# Designing a minibinder against an Activator of Hsp90 ATPase homologue

The target was the Activator of Hsp90 ATPase homologue 1/2-like C-terminal domain-containing protein from Dermacoccaceae.

Target sequence: MNLDYIFHRRLRMSVSDVVVAWTDPRVMSEWFWPHIDDVSYDLPRRGRGDAYRISSASTGVTISGTCLHWDQHGFDLTWRVDGADFVQEGLDTLSVRLLPIEGGGCELVLTYAVNSNVAEHLTRMWDPTLDRLAALQITTKRVA

Starting binder sequence: MSREPLFFAEFESRGLIAFALIEKDDEGKFYVSMGVREPDGEEALYFREFELEKPLDNRAEVKIVAVMAAMFALDEYLDEQARR

Here is the predicted structure of the unmutated complex.
């Protein structure tokens, strides 16, 4: 219960731009593990029960889970980290909430609810990862 | 105080070597050393060391934390380089 880690960012991105950044592999590869060779992104399709998987062949690390909830205010994912001979005990939850800002952009609140033994070190990754997300130059040309 | 090395992780990406070492001391505290170097380099381009607040319960946890620490070190190094 007291193992929730909360991250805040004020983004220039709209709510729909953030959704694209989490569901389009071409965009996600620019902010999530962008420096790791050989990452495969199989991202959620915005529905409850949809599975997702992000895996790195060179490191043997896989992140996977399912979508628990998705609506106009954000989404919730289960979040499991696995390695070559490591199976995560317990299941973490990642919750993203998006609040539109008048004039454009949005507030992003990411809550990582920890149930795993190693989670404290793994949560450190979220700060630089969200900084990369916030720095993306996403335009609306994809929607046309 | 002496430290026992438990696991060393290393991988190559972007022409660099990311690495991490997990150690445990006589009091049962765990330490992470992580960094980045060139493949034929002798000294790290980036290096950090810190103590874990919680112990690691088994060998599989030691291994995954080492790999993830190396990944984190590479991310931090290259993010810092990109800002300059």
């Amino acid at each position: 219960m007291n193992l929730d880690y909360i991250f805040h960012r004020r983004l220039r991105m709209s709510v729909s731009d953030v959704v694209v950044a989490w569901t389009d592999p071409r965009v996600m590869s620019e902010w999530f593990w962008p420096h790791i060779d050989d990452v495969s992104y199989d991202l959620p399709r915005r529905g409850r029960g949809d599975a997702y998987r992000i895996s790195s062949a060179s490191t043997g690390v896989t992140i996977s889970g399912t979508c628990l909830h998705w609506d106009q205010h954000g989404f919730d994912l289960t979040w499991r980290v696995d390695g070559a001979d490591f199976v995560q005990e317990g299941l973490d939850t990642l919750s993203v909430r998006l609040l539109p800002i008048e004039g454009g952009g949005c507030e992003l609140v990411l809550t990582y609810a920890v149930n795993s033994n190693v989670a404290e070190h793994l949560t450190r990754m979220w700060d630089p990862t969200l900084d990369r997300l916030a720095a993306l130059q996403i335009t609306t040309k994809r929607v046309a | 105080m002496s430290r026992e090395p438990l696991f060393f992780a290393e991988f190559e990406s972007r022409g660099l070597i990311a690495f991490a070492l997990i150690e445990k001391d006589d009091e049962g505290k765990f330490y992470v050393s992580m960094g980045v170097r060139e493949p034929d380099g002798e000294e790290a381009l980036y290096f950090r060391e810190f103590e874990l607040e919680k112990p690691l319960d088994n060998r599989a946890e030691v291994k995954i934390v080492a790999v993830m620490a190396a990944m984190f070190a590479l991310d931090e190094y290259l993010d810092e380089q990109a800002r300059r």

Every structure here was computed, and every verdict on binding was inferred from those structures rather than measured.

## The binder's helix and the loop before it

The first candidate put glutamate in place of Ala60 and tyrosine in place of Phe72, both in the binder's helix. The prediction read as a probable loss in affinity. Glu60 still lay against the target's Phe86 but also reached its Asp85, while Tyr72 kept the old ring's contacts with target Met125 and Pro128. Bringing two acids together may have been costly, as may adding a hydroxyl to a nonpolar patch, but the two effects could not be separated.

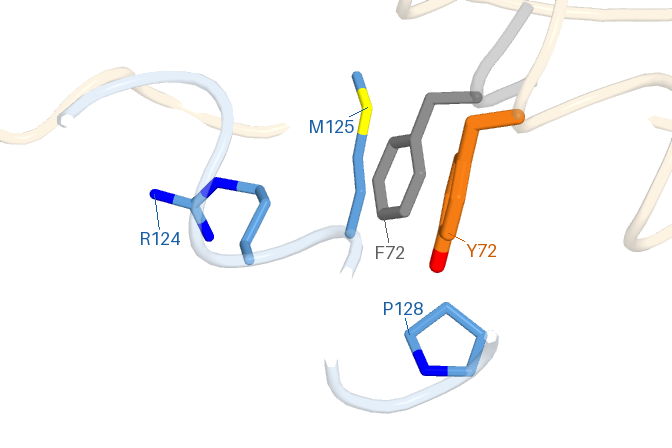
Tyrosine in place of Phe72, with the old side chain gray, the new one orange, and target Arg124, Met125 and Pro128 blue. Each close-up shows one of several predicted models, with close polar atoms joined by dashes; the discussion ignores those that don't recur across predictions.

Against the running best, still the starting design, proline in place of Leu74 was predicted to make a far poorer binder. Leucine had rested on target His35, which proline only grazed. Farther away, binder Ser13 lost its hydrogen bonds to target Asp37, and binder Met68 left target Met125. Proline cannot donate the backbone hydrogen bond that a helix relies on, so a distorted helix may explain why the damage spread.

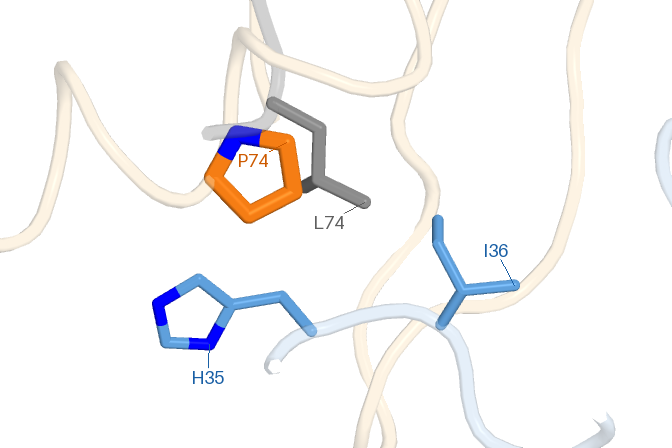
Proline in place of Leu74, beside target His35 and Ile36.

With phenylalanine in place of Ile64 and glycine in place of Ala69, predicted affinity was compromised. Phe64 kept isoleucine's contacts with target Val81 and Phe86 and added Val118. Neither residue at binder position 69 touched the target consistently, and binder Phe72 lost target Pro128. The larger ring may have shifted the helix, or the flexible glycine may have loosened it.

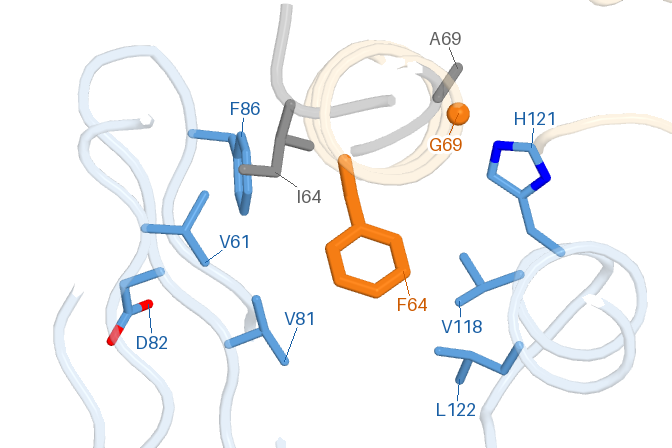
Phenylalanine in place of Ile64 and glycine in place of Ala69, with target residues including Val81, Phe86, Val118 and His121.

With glutamate in place of Asp57, in the loop before the helix, the modelled interface was likely on a par with that of the running best. Aspartate had formed a hydrogen bond to target Asn117, whereas the longer glutamate only brushed it. That bond apparently mattered little, and Asp57 stayed.

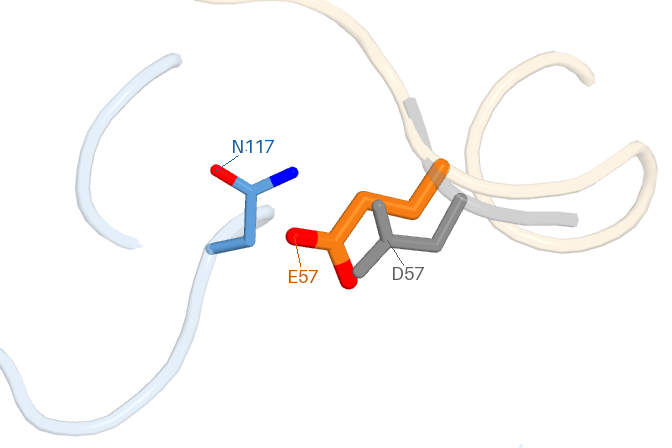
Glutamate in place of Asp57, near target Asn117.

## The nonpolar middle of the interface

For arginine in place of Met68, the call was that predicted binding went sharply down. From the middle of the helix, methionine had nestled among target Val61, Leu122 and Met125. The arginine candidate could not be placed reliably on the target, so there were no new contacts to interpret. A likely reason is that a charge in such greasy surroundings gives up water and finds no partner.

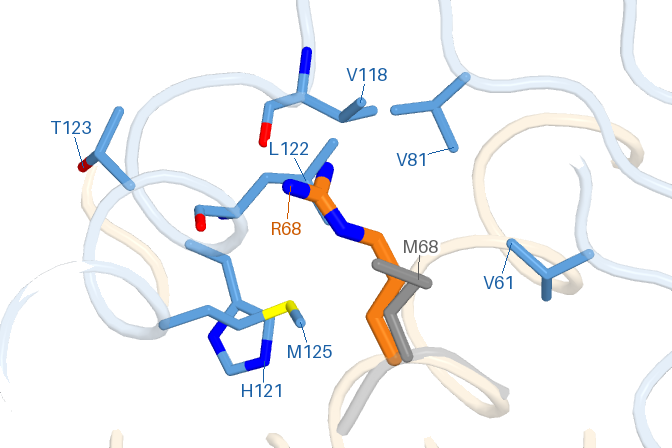
Arginine in place of Met68, laid onto the earlier design's pose, with target residues including Val61, Leu122 and Met125.

Basically, lysine in place of Phe72 pushed predicted binding downward. The ring had covered target Met125 and Pro128, but lysine made only glancing contact with Met125. A new contact between binder Ile64 and target Gly83 did not make up the difference. This patch seemed to prefer a broad nonpolar face to a flexible, charged chain.

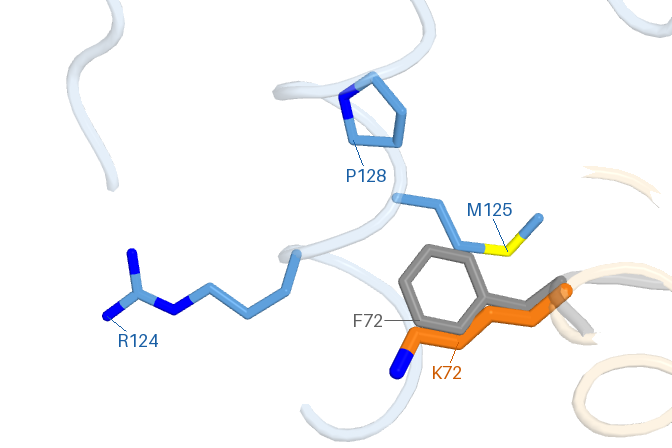
Lysine in place of Phe72, with target Arg124, Met125 and Pro128.

The computed read on phenylalanine in place of Ala69 was a probable gain in affinity. Alanine had made no lasting contact, whereas the ring reached from the helix to target Arg124 and Met125. Elsewhere, binder Ile64 picked up target Gly83, and binder Glu53 no longer sat close to the like charge of target Glu120. The ring plausibly filled unused space, perhaps helped by the eased repulsion. This candidate became the running best, and Phe69 was carried forward.

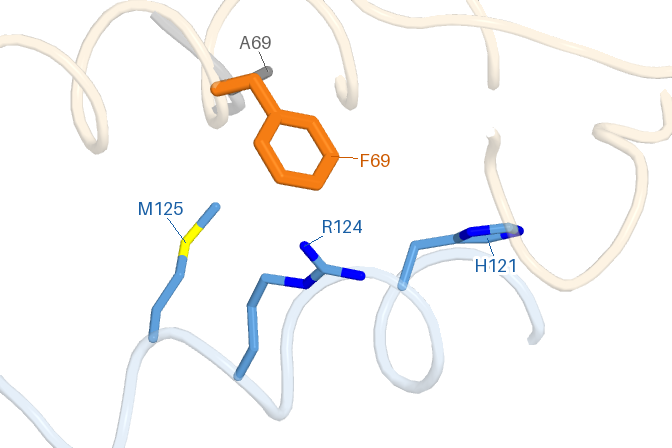
Phenylalanine in place of Ala69, with target His121, Arg124 and Met125.

Against the new running best, threonine in place of Val67 was predicted to leave binding about unchanged. Threonine has nearly the shape of valine, and it kept the contacts with target Thr59 and Val61. Among several shifts along the helix, binder Met68 gained target Trp33 while binder Phe72 lost target Arg124. The site appeared to tolerate a hydroxyl without rewarding it, and Val67 was retained.

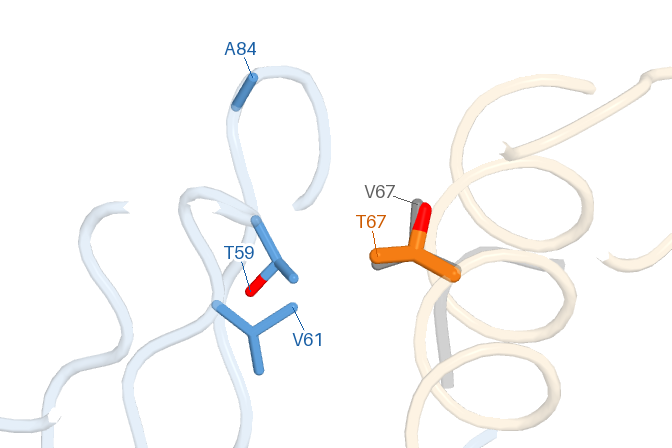
Threonine in place of Val67, with target Thr59, Val61 and Ala84.

For leucine in place of Ile64 together with threonine in place of Val67, expected affinity was essentially unaltered. In the running best, Ile64 touched target Val61, Val81, Gly83, Phe86 and Val118. Leucine gave up Val61 and Gly83, and Thr67 held only target Thr59. Binder Met68 and Phe69 both lost target Met125, but gains elsewhere, including a salt bridge from binder Glu76 to target Arg124, may have compensated. Neither edit was kept.

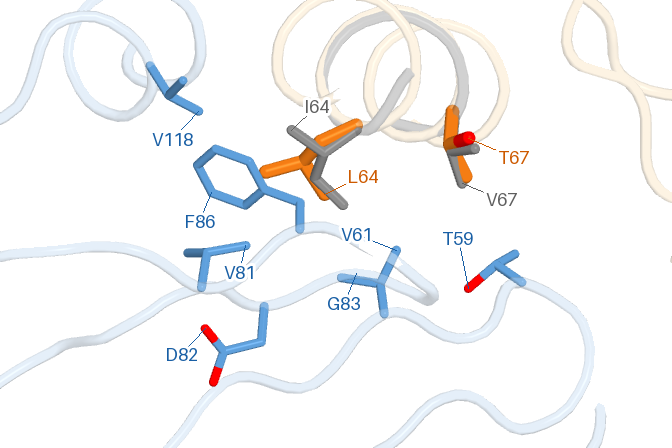
Leucine in place of Ile64 and threonine in place of Val67, with target residues including Thr59, Val61, Val81 and Phe86.

With leucine in place of Ile64 and methionine in place of Phe72, the modelled interface was likely worse than that of the running best. Leu64 kept all of isoleucine's partners except target Gly83. Met72 held target Arg124 and Met125 but missed Pro128, and binder Phe69 slipped off Met125. Since leucine had been tolerated in the previous candidate, suspicion fell on the missing ring at position 72, although methionine was not tested alone.

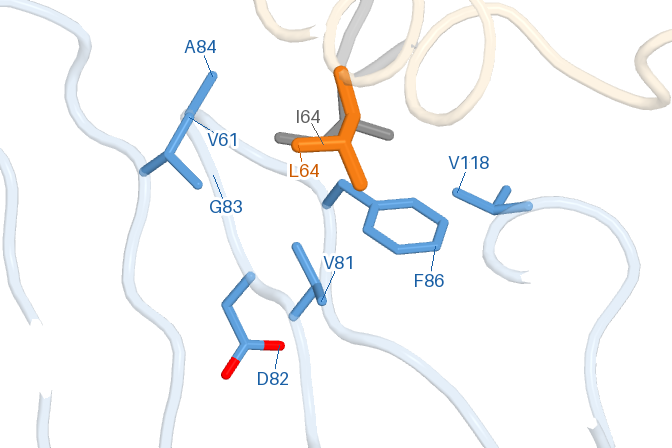
Leucine in place of Ile64, with target residues including Val61, Val81, Gly83, Phe86 and Val118.

## The binder's strands and the target's His35 loop

The call for glutamate in place of Arg48, on a binder strand, was that predicted binding stayed flat. Arginine had lain near another positive charge, target Arg124. Glutamate removed that pairing but found no stable contact of its own. The repulsion was perhaps too weak, or too well screened by water, to matter, and the edit was not carried forward.

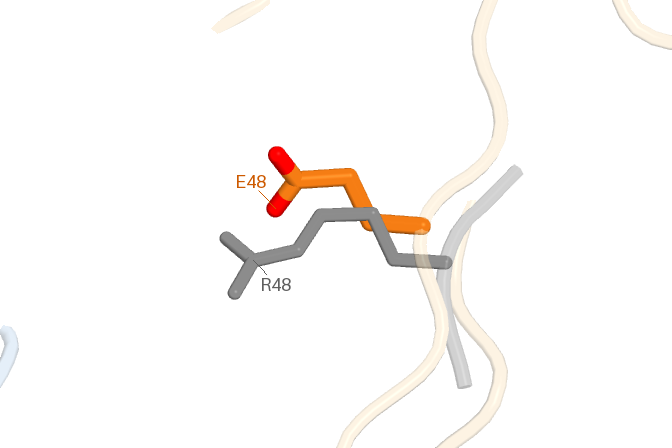
Glutamate in place of Arg48, with no target residue near enough to be drawn.

Lysine in place of Arg14 and arginine in place of Lys54, both in binder loops, basically moved predicted binding nowhere. Lys14 lost a hydrogen bond to the backbone of target Pro34, but still leaned on target His35 and kept the salt bridge and backbone hydrogen bond to target Asp37. Arg54 reproduced lysine's salt bridge to target Glu120 and its backbone hydrogen bond to target His121. Either positive side chain seemed to serve opposite these acids, and the running best stood.

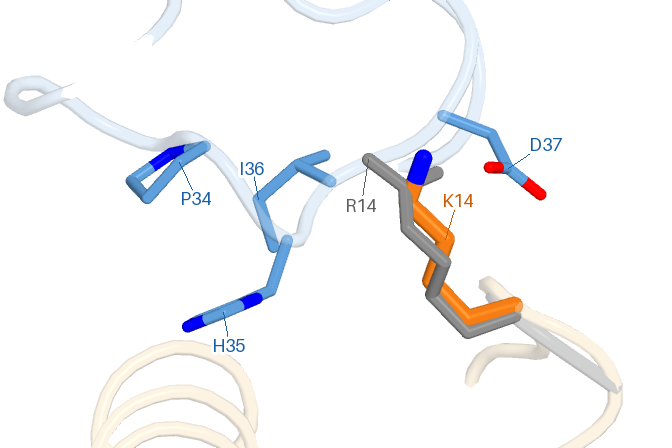
Lysine in place of Arg14, with target Pro34, His35, Ile36 and Asp37.

For tyrosine in place of Phe11 and threonine in place of Met71, the prediction read as a probable loss in affinity. On the binder's first strand, Tyr11 preserved the contacts with target Ile36 and Thr59 and added a hydrogen bond to the backbone of target Asp37. In the helix, Met71 had spanned target Trp33, Ile36, Thr59 and Val61. The shorter threonine reached only the first two, though it formed a hydrogen bond to Trp33. The new polar bonds may not have repaid the lost nonpolar packing, but neither edit was isolated.

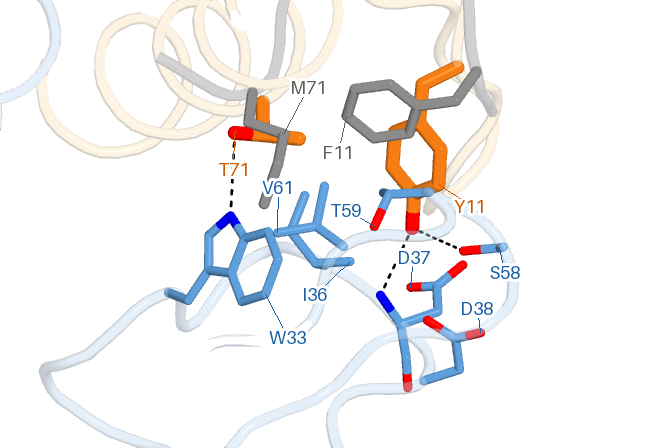
Tyrosine in place of Phe11 and threonine in place of Met71, with target residues including Trp33, Ile36, Asp37, Thr59 and Val61.

Against the running best, phenylalanine in place of Leu78 was predicted to leave the binder much as it was. Both side chains lay on target His35 from the far end of the helix. Small gains, such as binder Leu74 meeting target Ile36, came with losses, including the hydrogen bond from binder Asp79 to His35. A ring seemed to offer nothing extra here, and leucine remained.

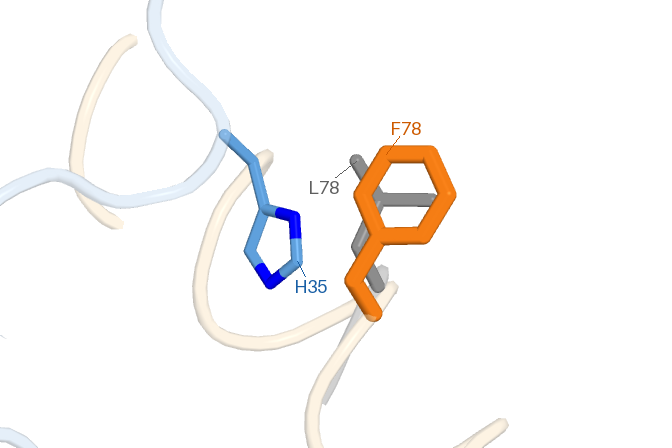
Phenylalanine in place of Leu78, beside target His35.

## The charged rim of the interface

With asparagine in place of Lys63, near the start of the helix, predicted affinity was about unaltered. Lysine had formed a salt bridge with target Asp85, which the shorter, neutral asparagine scarcely reached. Salt bridges at an edge often contribute little because water competes for both charges, and that may have applied here. The edit was not adopted.

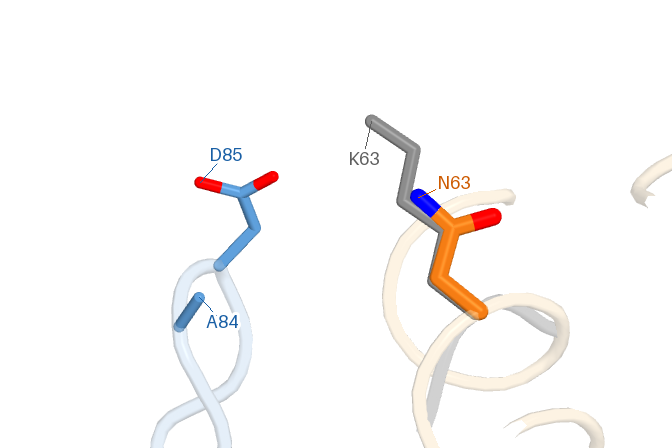
Asparagine in place of Lys63, with target Ala84 and Asp85.

With proline in place of Glu53 and serine in place of Asp79, the modelled interface was likely better than that of the running best. Glu53, in a binder loop, had lacked a steady partner, whereas proline settled against target Glu120 and His121. Its neighbour Lys54 gained a hydrogen bond to target Asn117, and binder Val65 met His121. In the helix, Ser79 kept aspartate's hydrogen bond to target His35 but gave up the salt bridge to target Arg132. Proline may have steadied the loop in a useful shape, though the credit belonged to the pair. Both edits entered the running best.

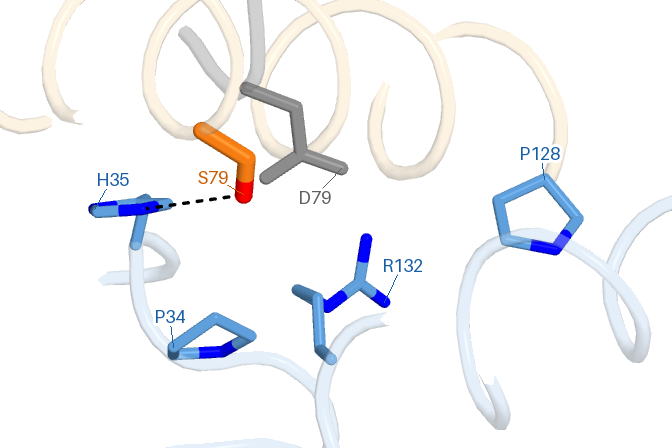
Serine in place of Asp79, with target Pro34, His35, Pro128 and Arg132.

For histidine in place of Lys63, the call was that predicted binding was flat. The salt bridge to target Asp85 again dwindled to a faint contact, as it had with asparagine. Together the two candidates suggested that this bridge was dispensable, but neither offered a gain, so Lys63 stayed.

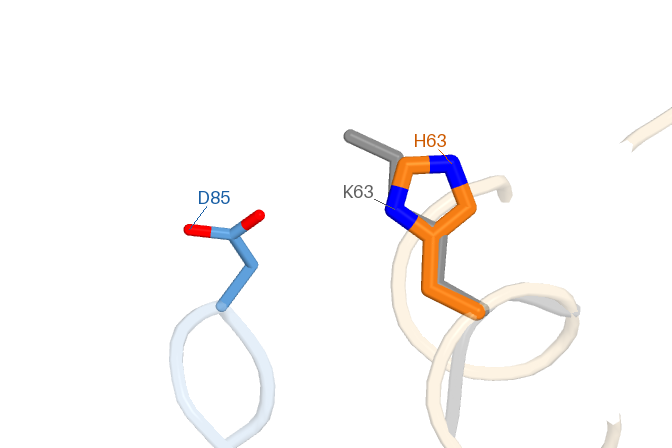
Histidine in place of Lys63, near target Asp85.

## The interface as a whole

The best design overall carried proline in place of Glu53, phenylalanine in place of Ala69 and serine in place of Asp79. It was predicted to bind far better than the starting design, and its interface was modelled with confidence.

Final binder sequence: MSREPLFFAEFESRGLIAFALIEKDDEGKFYVSMGVREPDGEEALYFREFELPKPLDNRAEVKIVAVMFAMFALDEYLSEQARR

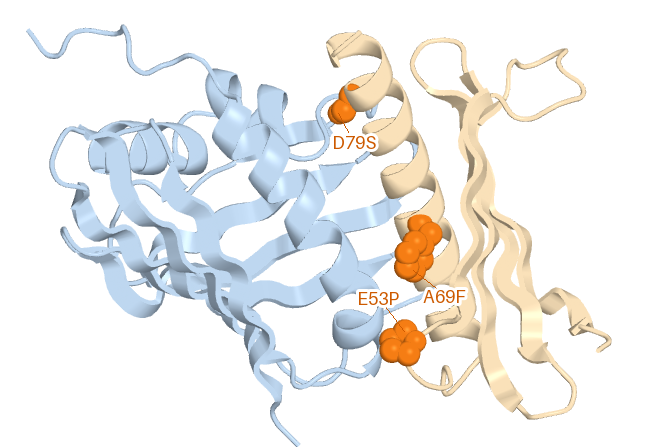
The whole final complex, with the target pale blue, the binder pale orange and the side chains that differ from the start as orange spheres.

The predictions favored a binder helix with large nonpolar side chains along its middle. Met68 sat against target Trp33, Val61, Leu122 and Met125, Phe69 reached target Arg124 and Met125, and Phe72 extended that cover to target Pro128. On the weaker evidence of paired edits, they also favored a long nonpolar residue at binder position 71, facing target Trp33 and Ile36, and an aliphatic one at position 64, facing target Val81 and Phe86.

Around this core, the favored design held target Asp37 through binder Ser13 and a positive residue at position 14, and met target Glu120 with a positive residue at position 54. It also paired a loop proline at position 53 with a small polar serine at position 79. Binder positions 48, 57, 63, 67 and 78 accepted the replacements tried with little predicted effect.

The predictions most strongly disfavored arginine at binder position 68 and proline within the helix at position 74. They also went against every candidate that replaced Phe72, and against the one that combined a bulkier residue at position 64 with glycine at 69. On the whole, they favored keeping the helix intact and its nonpolar face well filled over adjusting individual charges at the rim.